# Shaping a nanobody against an Asp23/Gls24 family protein

A glutamine stands out on one helix of the target, a polar side chain with methionine, phenylalanine and valine for neighbours. The target is an Asp23/Gls24 family envelope stress response protein from Eubacteriales, possibly a single domain of it, and the binder is a nanobody.

Target sequence: MTILKETELGDISLSNIMFAQVISECFKSEICSGRVFPATKKGRQIGNDQKYSISEFAGHIETEKSFDGESVDLAFSVIVKFGTSIRSLTDALGDDIANQLEKKLGQKPRQIVIRITGVKSRQIARRNLEVIKRYAAH

Starting nanobody: QVQLVESGGGLVQPGGSLRLSCAASRSVFKGASTGWYRQAPGKERESVASHYKDGSTYYADSVKGRFTISRDNAKNTVYLQMNSLKPEDTAVYYCTTYRLSLVEESWGQGTQVTVSS

Structure prediction before any mutation:
Amino acid sequence: MTILKETELGDISLSNIMFAQVISECFKSEICSGRVFPATKKGRQIGNDQKYSISEFAGHIETEKSFDGESVDLAFSVIVKFGTSIRSLTDALGDDIANQLEKKLGQKPRQIVIRITGVKSRQIARRNLEVIKRYAAH
Amino acid sequence: QVQLVESGGGLVQPGGSLRLSCAASRSVFKGASTGWYRQAPGKERESVASHYKDGSTYYADSVKGRFTISRDNAKNTVYLQMNSLKPEDTAVYYCTTYRLSLVEESWGQGTQVTVSS
Repeated sequence: MTILKETELGDISLSNIMFAQVISECFKSEICSGRVFPATKKGRQIGNDQKYSISEFAGHIETEKSFDGESVDLAFSVIVKFGTSIRSLTDALGDDIANQLEKKLGQKPRQIVIRITGVKSRQIARRNLEVIKRYAAH
Repeated sequence: QVQLVESGGGLVQPGGSLRLSCAASRSVFKGASTGWYRQAPGKERESVASHYKDGSTYYADSVKGRFTISRDNAKNTVYLQMNSLKPEDTAVYYCTTYRLSLVEESWGQGTQVTVSS
């Protein structure tokens, strides 16, 4: 069995790249497009409004596996556009991500944590809000 | 333990084509997501193309329209057709499989692609 090791020196697990790809497609939905942007935990936007590196975003996705490897928790950070209903956005986004991960990768995560680390108008105002979405394990 | 073997790399001139193959020792691609990744010297590993469980595909912007991923479950083989190759495509290319639970990920050793005039 070959296992990728994650390091702080920029080695990114293959699973995080897959998660970043799926999450990035969900950002393109009608509800999310133009309203949510990938970010760091400290509130820096990754890339710009039009494009960003999937590999850079993947490096800011946190994953935690259960001891038996049957469940995965995901966490990532976003900046939201000023005036966006955070509850409506994160409900739709979380559900879309869980559904797409089930379709593309075989099951829903147990939990998705969406951190709102900034609010964007002309500038980015820093925030520290977490929204937690939980799903049934299979 | 599943073994993945990449092949089809080599030296090619700009504008040329290569087809990479990834063969598995047993049936591992049915029901799994698969992908091609590449890493050039001094650069981060990047996803090139993915073939998801539901049959949908992903391509990096830098390769869209030039590269095609495909899968033959009967032959336990995944392919990457690379056309209109550029020097920027020079890298080691890796095939992998992946499931969300992360109980097991399988990697090959990689195959070198060099595009040079």

All structures and outcomes here are computed, and none is confirmed by experiment. Residues are numbered sequentially along each chain, not by an antibody scheme. Each step edits the current lead, initially the starting nanobody, and is compared with it.

## Step 1: Tyr98→Glu

The starting nanobody has no dependable pose, so its CDR3 residue Tyr98 has no assignable contacts. What does an acid do in place of the ring?

Result: The modelled interface deteriorates. The pose stays uncertain, leaving no contacts to explain why.

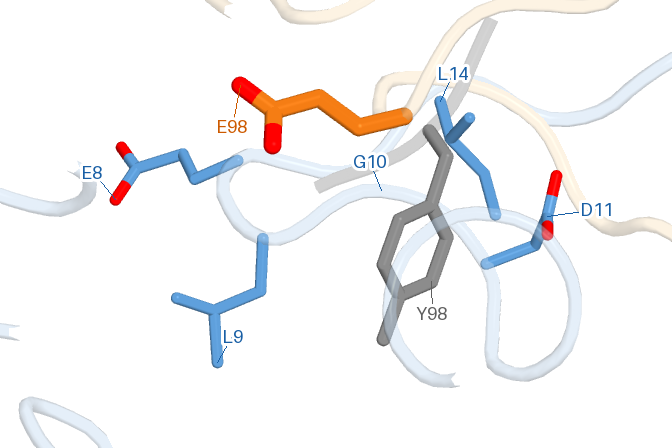
Tyr98→Glu near target Asp11 and Leu14, with the old binder overlaid on the new pose (old side chain gray, new orange, target blue). Here and below, any dashes link polar atoms that lie close in one sampled model; the text goes by what most predictions agree on, which may be fewer bonds.

## Step 2: Asp54→Tyr, Arg99→Lys, Leu102→Met

The first edit lies in CDR2 and the others in CDR3, all at positions without established partners. How does this combination fare?

Result: A predicted loss. The nanobody again fails to settle, and the edits cannot be judged separately.

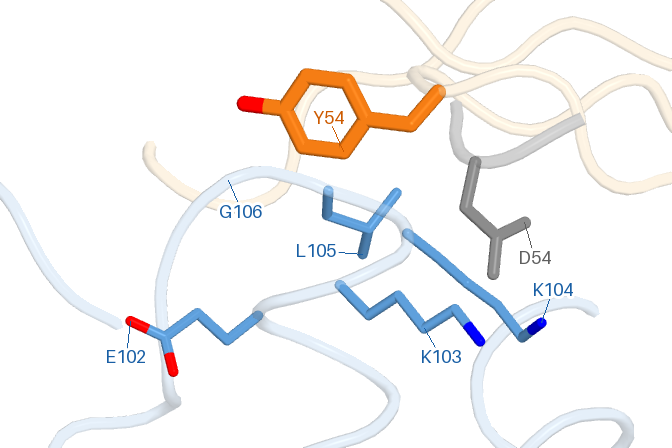
Asp54→Tyr beside target Lys103, Lys104 and Leu105.

## Step 3: Thr34→Ser, Val103→Leu

Thr34 in CDR1 gives up a methyl group, while Val103 in CDR3 grows by a carbon. Neither has known contacts yet. Can such small edits matter?

Result: The modelled interface improves greatly, and this becomes the current lead. A defined pose appears, with Ser34 grazing target Met18 and Leu103 resting on target Lys65 and Val72. Leucine's reach may help, but neither edit is tested alone.

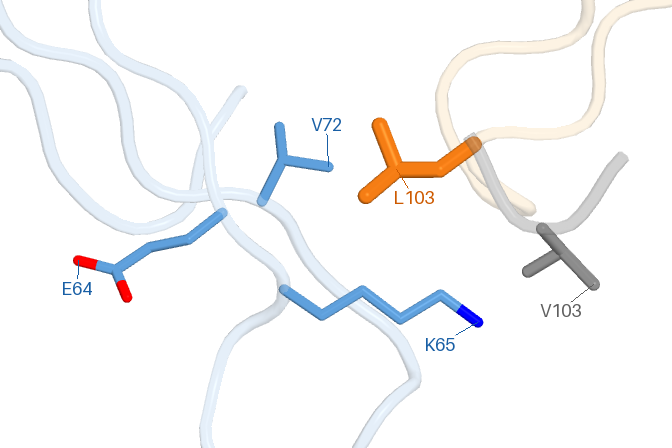
Val103→Leu near target Lys65 and Val72, with the old binder overlaid on the new pose.

## Step 4: Arg99→Asn

Arg99 in CDR3 only brushes target Leu105. What follows when it becomes shorter and neutral?

Result: A predicted gain, and the edit is carried forward. Asn99 makes the same faint contact, so the changes lie elsewhere. The backbone of binder Leu100 gains a hydrogen bond to target Gln107, and binder Leu103 trades target Val72 for Glu70. Binder Ser33 loses a hydrogen bond to the target Lys104 backbone, and binder Lys53 leaves target Gly106. The benefit is probably indirect, through resettling of the loops.

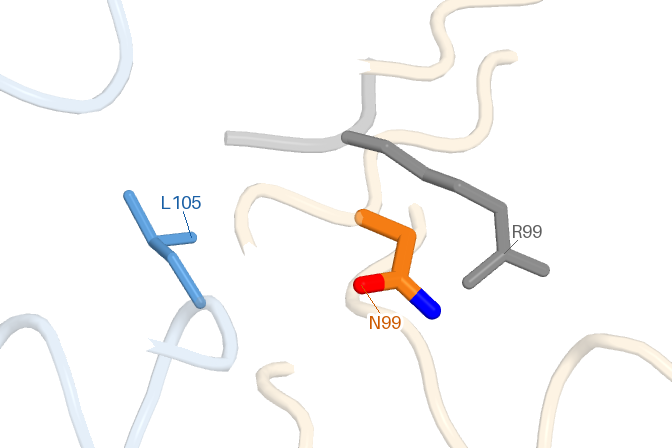
Arg99→Asn beside target Leu105.

## Step 5: Asp54→Trp

Asp54 in CDR2 lies against target Lys103, shares a backbone hydrogen bond with it, and forms a salt bridge with target Lys104. Can a large aromatic take over?

Result: The modelled interface deteriorates sharply, and no reliable pose remains. A small acid probably suits these lysines better than a bulky, uncharged ring.

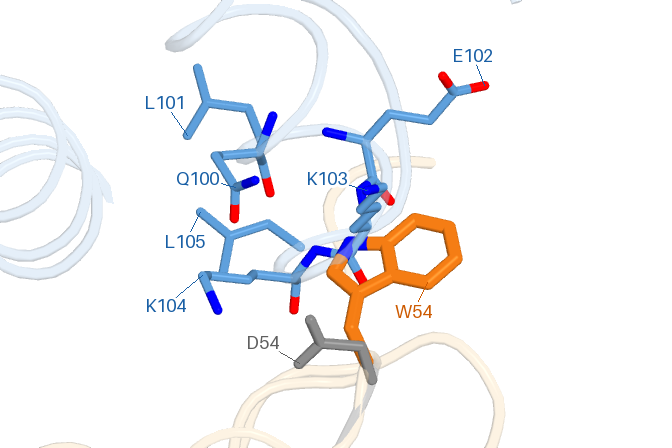
Asp54→Trp near target Lys103 and Lys104, with the variant overlaid on the earlier pose.

## Step 6: Tyr58→Glu

Tyr58 in CDR2 leans on target Gln21. Would glutamate serve as well?

Result: The predicted loss is large, and the pose becomes uncertain. The edit removes a flat packing surface and puts negative charge near target Glu25, either of which could contribute.

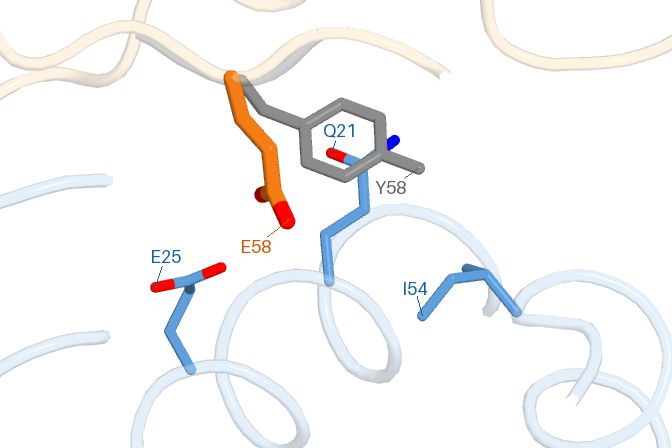
Tyr58→Glu near target Gln21, Glu25 and Ile54, with the variant overlaid on the earlier pose.

## Step 7: Ser33→Met, Tyr58→Trp, Ser101→Thr

Ser33 in CDR1 skims target Met18, Lys104 and Leu105. Tyr58 lies on target Gln21, and Ser101 in CDR3 on target Gly106. What happens when all three grow?

Result: The modelled interface improves, making this the current lead. The pose shifts. Met33 nestles against target Met18 and Leu105, Trp58 spans target Gln21, Glu25 and Ile54, and Thr101 just grazes target Gly106 and Gln107.

There are costs: binder Tyr98 leaves target Leu105, binder Leu100 loses target Val72 and a backbone hydrogen bond with Leu105, and framework Lys64 approaches the like-charged target Lys28. Broader nonpolar packing plausibly outweighs these, though this step cannot apportion credit.

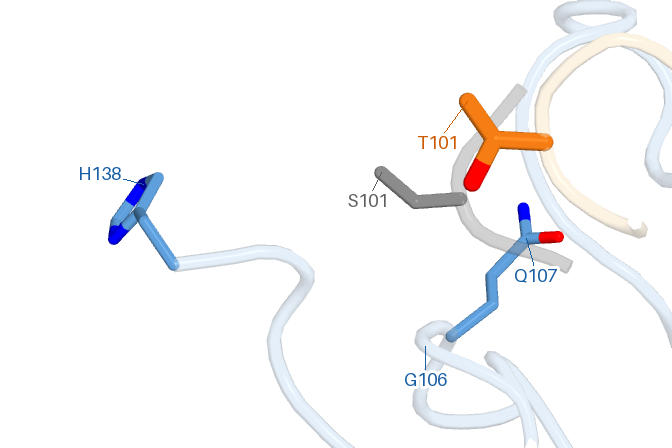
Ser101→Thr near target Gly106 and Gln107.

## Step 8: Trp58→Tyr

Trp58 covers target Gln21, Glu25 and Ile54. What if it alone reverts to tyrosine?

Result: A large predicted loss. Tyr58 reaches only Gln21. Binder Asp54 regains its backbone hydrogen bond with target Lys103, and binder Leu100 returns to target Val72, without making up the difference. This isolates the value of tryptophan in the current lead, probably because its wider ring reaches surface that tyrosine cannot.

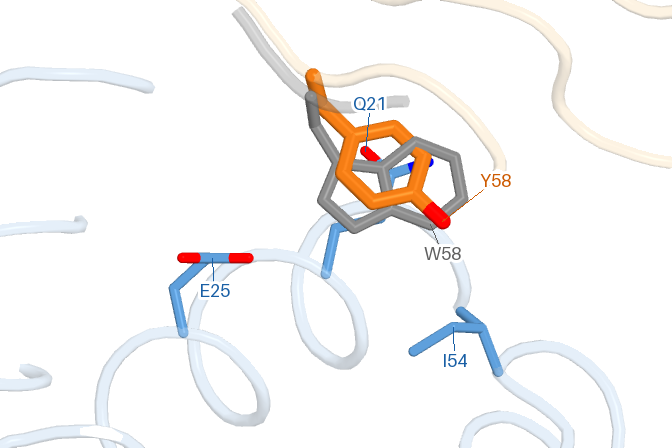
Trp58→Tyr beside target Gln21, Glu25 and Ile54.

## Step 9: Tyr52→Pro, Lys53→Tyr, Asp54→Asn

In CDR2, Tyr52 hydrogen bonds to target Gln21 and lies on target Lys104 and Leu105. Lys53 rests against that Lys104, their backbones hydrogen bonded, while Asp54 contacts target Lys103 and Lys104. How does the loop respond to being rewritten?

Result: The modelled interface deteriorates severely, with no trustworthy pose. Proline lacks tyrosine's aromatic ring and hydroxyl and may distort the loop, but the other edits could share the blame.

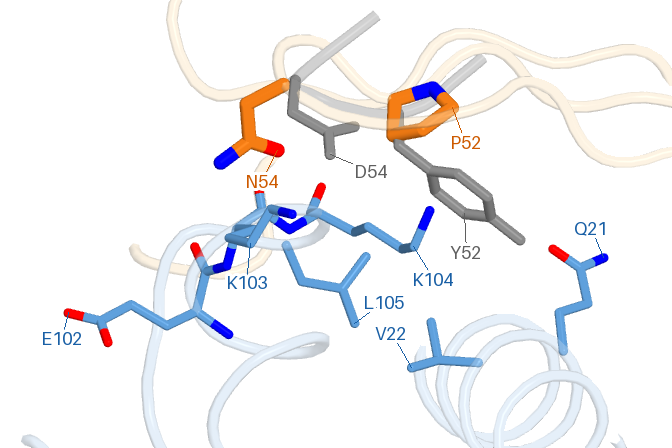
Tyr52→Pro and Asp54→Asn near target Gln21, Lys103 and Lys104, with the variant overlaid on the earlier pose.

## Step 10: Ser50→Thr, Tyr52→Leu, Thr97→Arg

Ser50 and Tyr52 in CDR2 both hydrogen bond to target Gln21, with Tyr52 also covering target Lys104 and Leu105. Thr97 in CDR3 lightly touches target Leu14. Where do these replacements take the design?

Result: To a large predicted loss and an unsettled pose. Leucine cannot supply tyrosine's hydrogen bond, and threonine or arginine may crowd the interface. The causes cannot be separated.

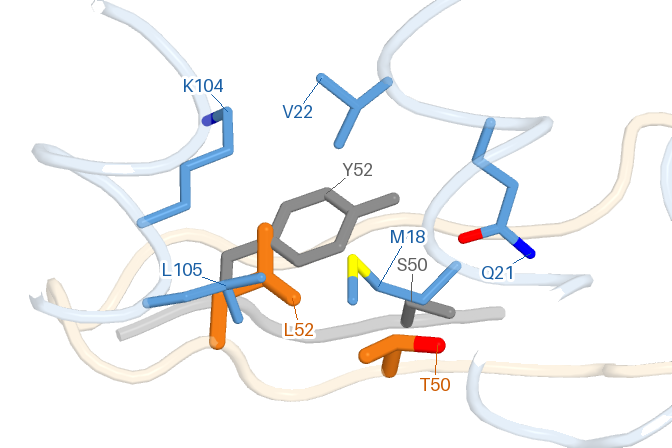
Tyr52→Leu and Ser50→Thr near target Met18, Gln21 and Lys104.

## Step 11: Met33→Val, Tyr52→His, Tyr98→Gln

Met33 in CDR1 contacts target Met18 and Leu105. Tyr52 links target Gln21 to Lys104 and Leu105, and Tyr98 in CDR3 covers target Leu14, Ser15 and Met18. Will smaller side chains fit better?

Result: The modelled interface deteriorates markedly, and no clear pose is found. Together the edits probably strip too much packing surface from around target Met18 and Leu105.

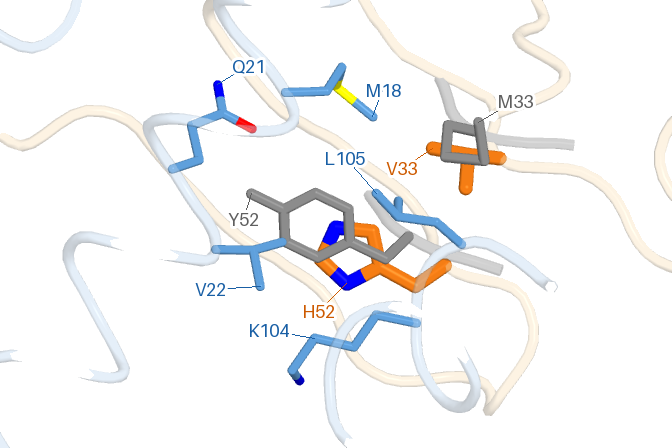
Tyr52→His and Met33→Val near target Met18, Gln21 and Leu105.

## Step 12: Lys53→Phe, Leu100→Ser

Lys53 in CDR2 holds target Lys104 through packing and a backbone hydrogen bond. Leu100 in CDR3 sits against target Phe19, Leu105 and Gln107. What comes of making one position nonpolar and the other polar?

Result: The outcome is a large predicted loss, with a shifted pose. Phe53 keeps the old contacts and adds target Leu105. Ser100 hydrogen bonds to that leucine's backbone but gives up the packing. The missing Leu100 side chain is the likelier cause, though it is not tested alone.

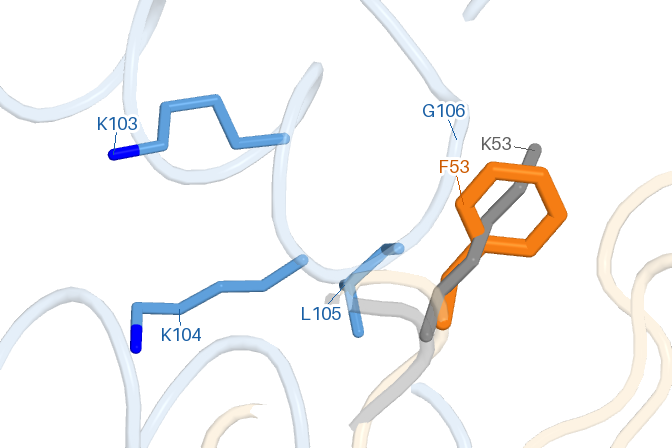
Lys53→Phe beside target Lys104 and Leu105.

## Step 13: Tyr98→Phe, Glu105→Asp

In CDR3, Tyr98 lies over target Leu14, Ser15 and Met18, and Glu105 also meets that Leu14. Does trimming a hydroxyl from one and a methylene from the other matter?

Result: The modelled interface is essentially unchanged, so the current lead stays. Phe98 keeps the ring's contacts and adds target Met1. Asp105 moves to target Met1 and Thr2, hydrogen bonding with the latter. Binder Thr96 picks up target Leu14, and binder Asp54 regains its backbone bond with target Lys103. The Tyr98 hydroxyl seems dispensable, and extra contacts evidently need not bring a gain.

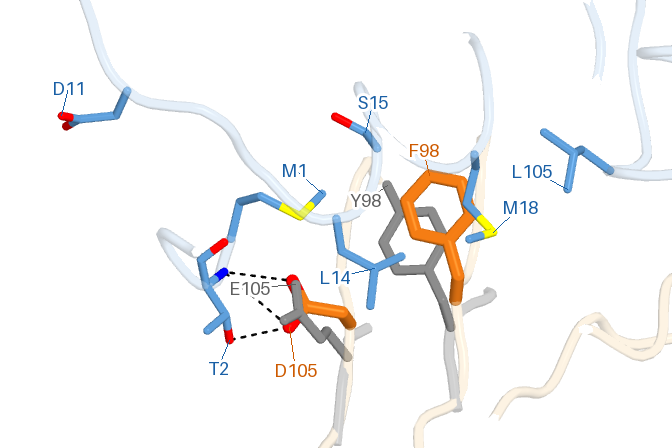
Tyr98→Phe and Glu105→Asp near target Met1, Thr2, Leu14 and Met18.

## Step 14: Ser50→Asp

Ser50 in CDR2 hydrogen bonds to target Gln21. Can another small polar residue do the same job?

Result: The modelled interface deteriorates steeply and loses its defined pose. Aspartate is larger, cannot normally donate a side-chain hydrogen bond, and is costly to bury. The position probably needs something compact and neutral.

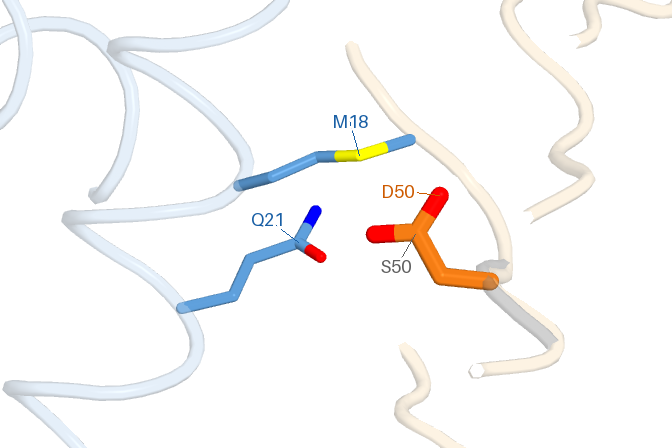
Ser50→Asp near target Met18 and Gln21, with the variant overlaid on the earlier pose.

## Step 15: Tyr52→Asp

Tyr52 bonds to target Gln21 while lying on target Leu105 and the positively charged Lys104. How does an acid compare?

Result: The predicted loss is large. Asp52 does form a salt bridge with Lys104, but lets go of Gln21 and Leu105, and the pose shifts. Binder Ser50 loses target Gln21, binder Asp54 loses target Lys104, and binder Trp58 loses target Ile54. Framework Glu44 and Arg45 find new contacts without compensating. Tyrosine's combination of ring and hydroxyl apparently matters more than a charge pair.

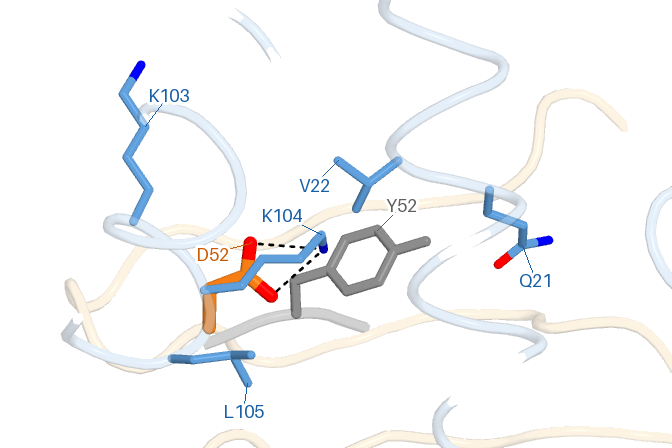
Tyr52→Asp near target Gln21, Lys104 and Leu105.

## Step 16: Tyr52→Arg, Tyr98→Ala, Leu100→Val

Tyr52 spans target Gln21, Lys104 and Leu105. In CDR3, Tyr98 covers target Leu14, Ser15 and Met18, and Leu100 meets target Phe19, Leu105 and Gln107. What do a positive charge and two shorter side chains bring?

Result: A large predicted loss, with no dependable pose. Arginine may repel target Lys104, while alanine and valine offer less packing surface. No single edit can be blamed.

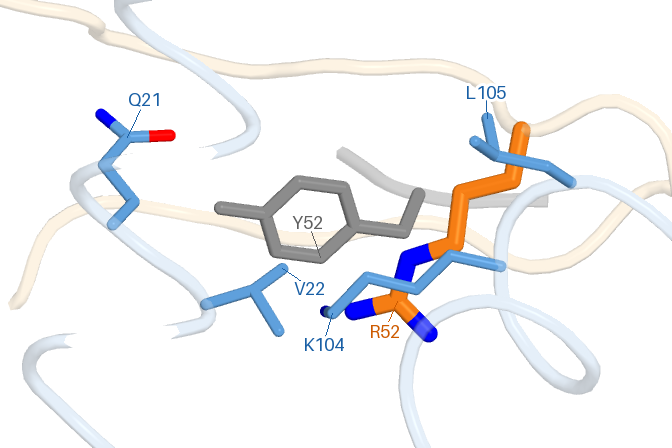
Tyr52→Arg near target Gln21, Lys104 and Leu105.

## What this target wants from a binder

The best design is the lead from step 7, carrying Ser33→Met, Thr34→Ser, Tyr58→Trp, Arg99→Asn, Ser101→Thr and Val103→Leu. Its modelled interface is confident and greatly improved over the start.

Final nanobody: QVQLVESGGGLVQPGGSLRLSCAASRSVFKGAMSGWYRQAPGKERESVASHYKDGSTWYADSVKGRFTISRDNAKNTVYLQMNSLKPEDTAVYYCTTYNLTLLEESWGQGTQVTVSS

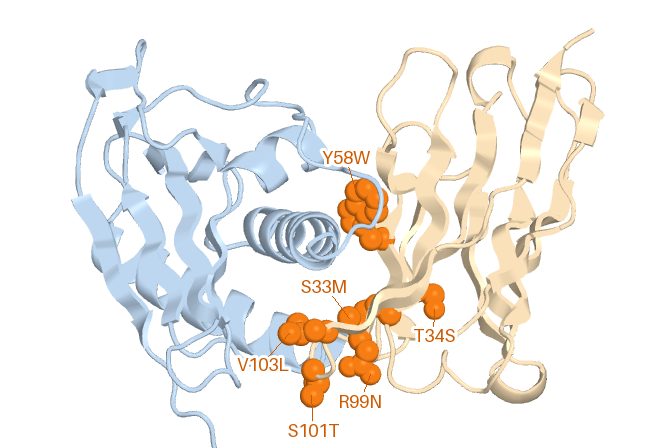
The whole final complex, with the target pale blue, the binder pale orange and side chains that differ from the start as orange spheres.

The predictions favor neutral hydroxyls around target Gln21, supplied by binder Ser47, Ser50 and Tyr52, with the broad ring of binder Trp58 extending to target Glu25 and Ile54. At target Lys103 and Lys104, they favor the backbone hydrogen bond from binder position 53 and a small acid at 54.

They also favor nonpolar cover for target Leu14, Met18, Phe19 and Leu105, provided by binder Met33, Leu100 and a ring at 98, tyrosine or phenylalanine. Framework Tyr37 and Trp107 add packing on target Leu14, and binder Leu103 reaches target Lys65. Support for these positions comes mainly from contacts and combined edits.

The clearest things to avoid, by these predictions, are acids at binder positions 50, 52 and 58, tryptophan at 54, and a smaller ring at 58. A new salt bridge or hydrogen bond does not appear to repay the loss of well-fitted packing.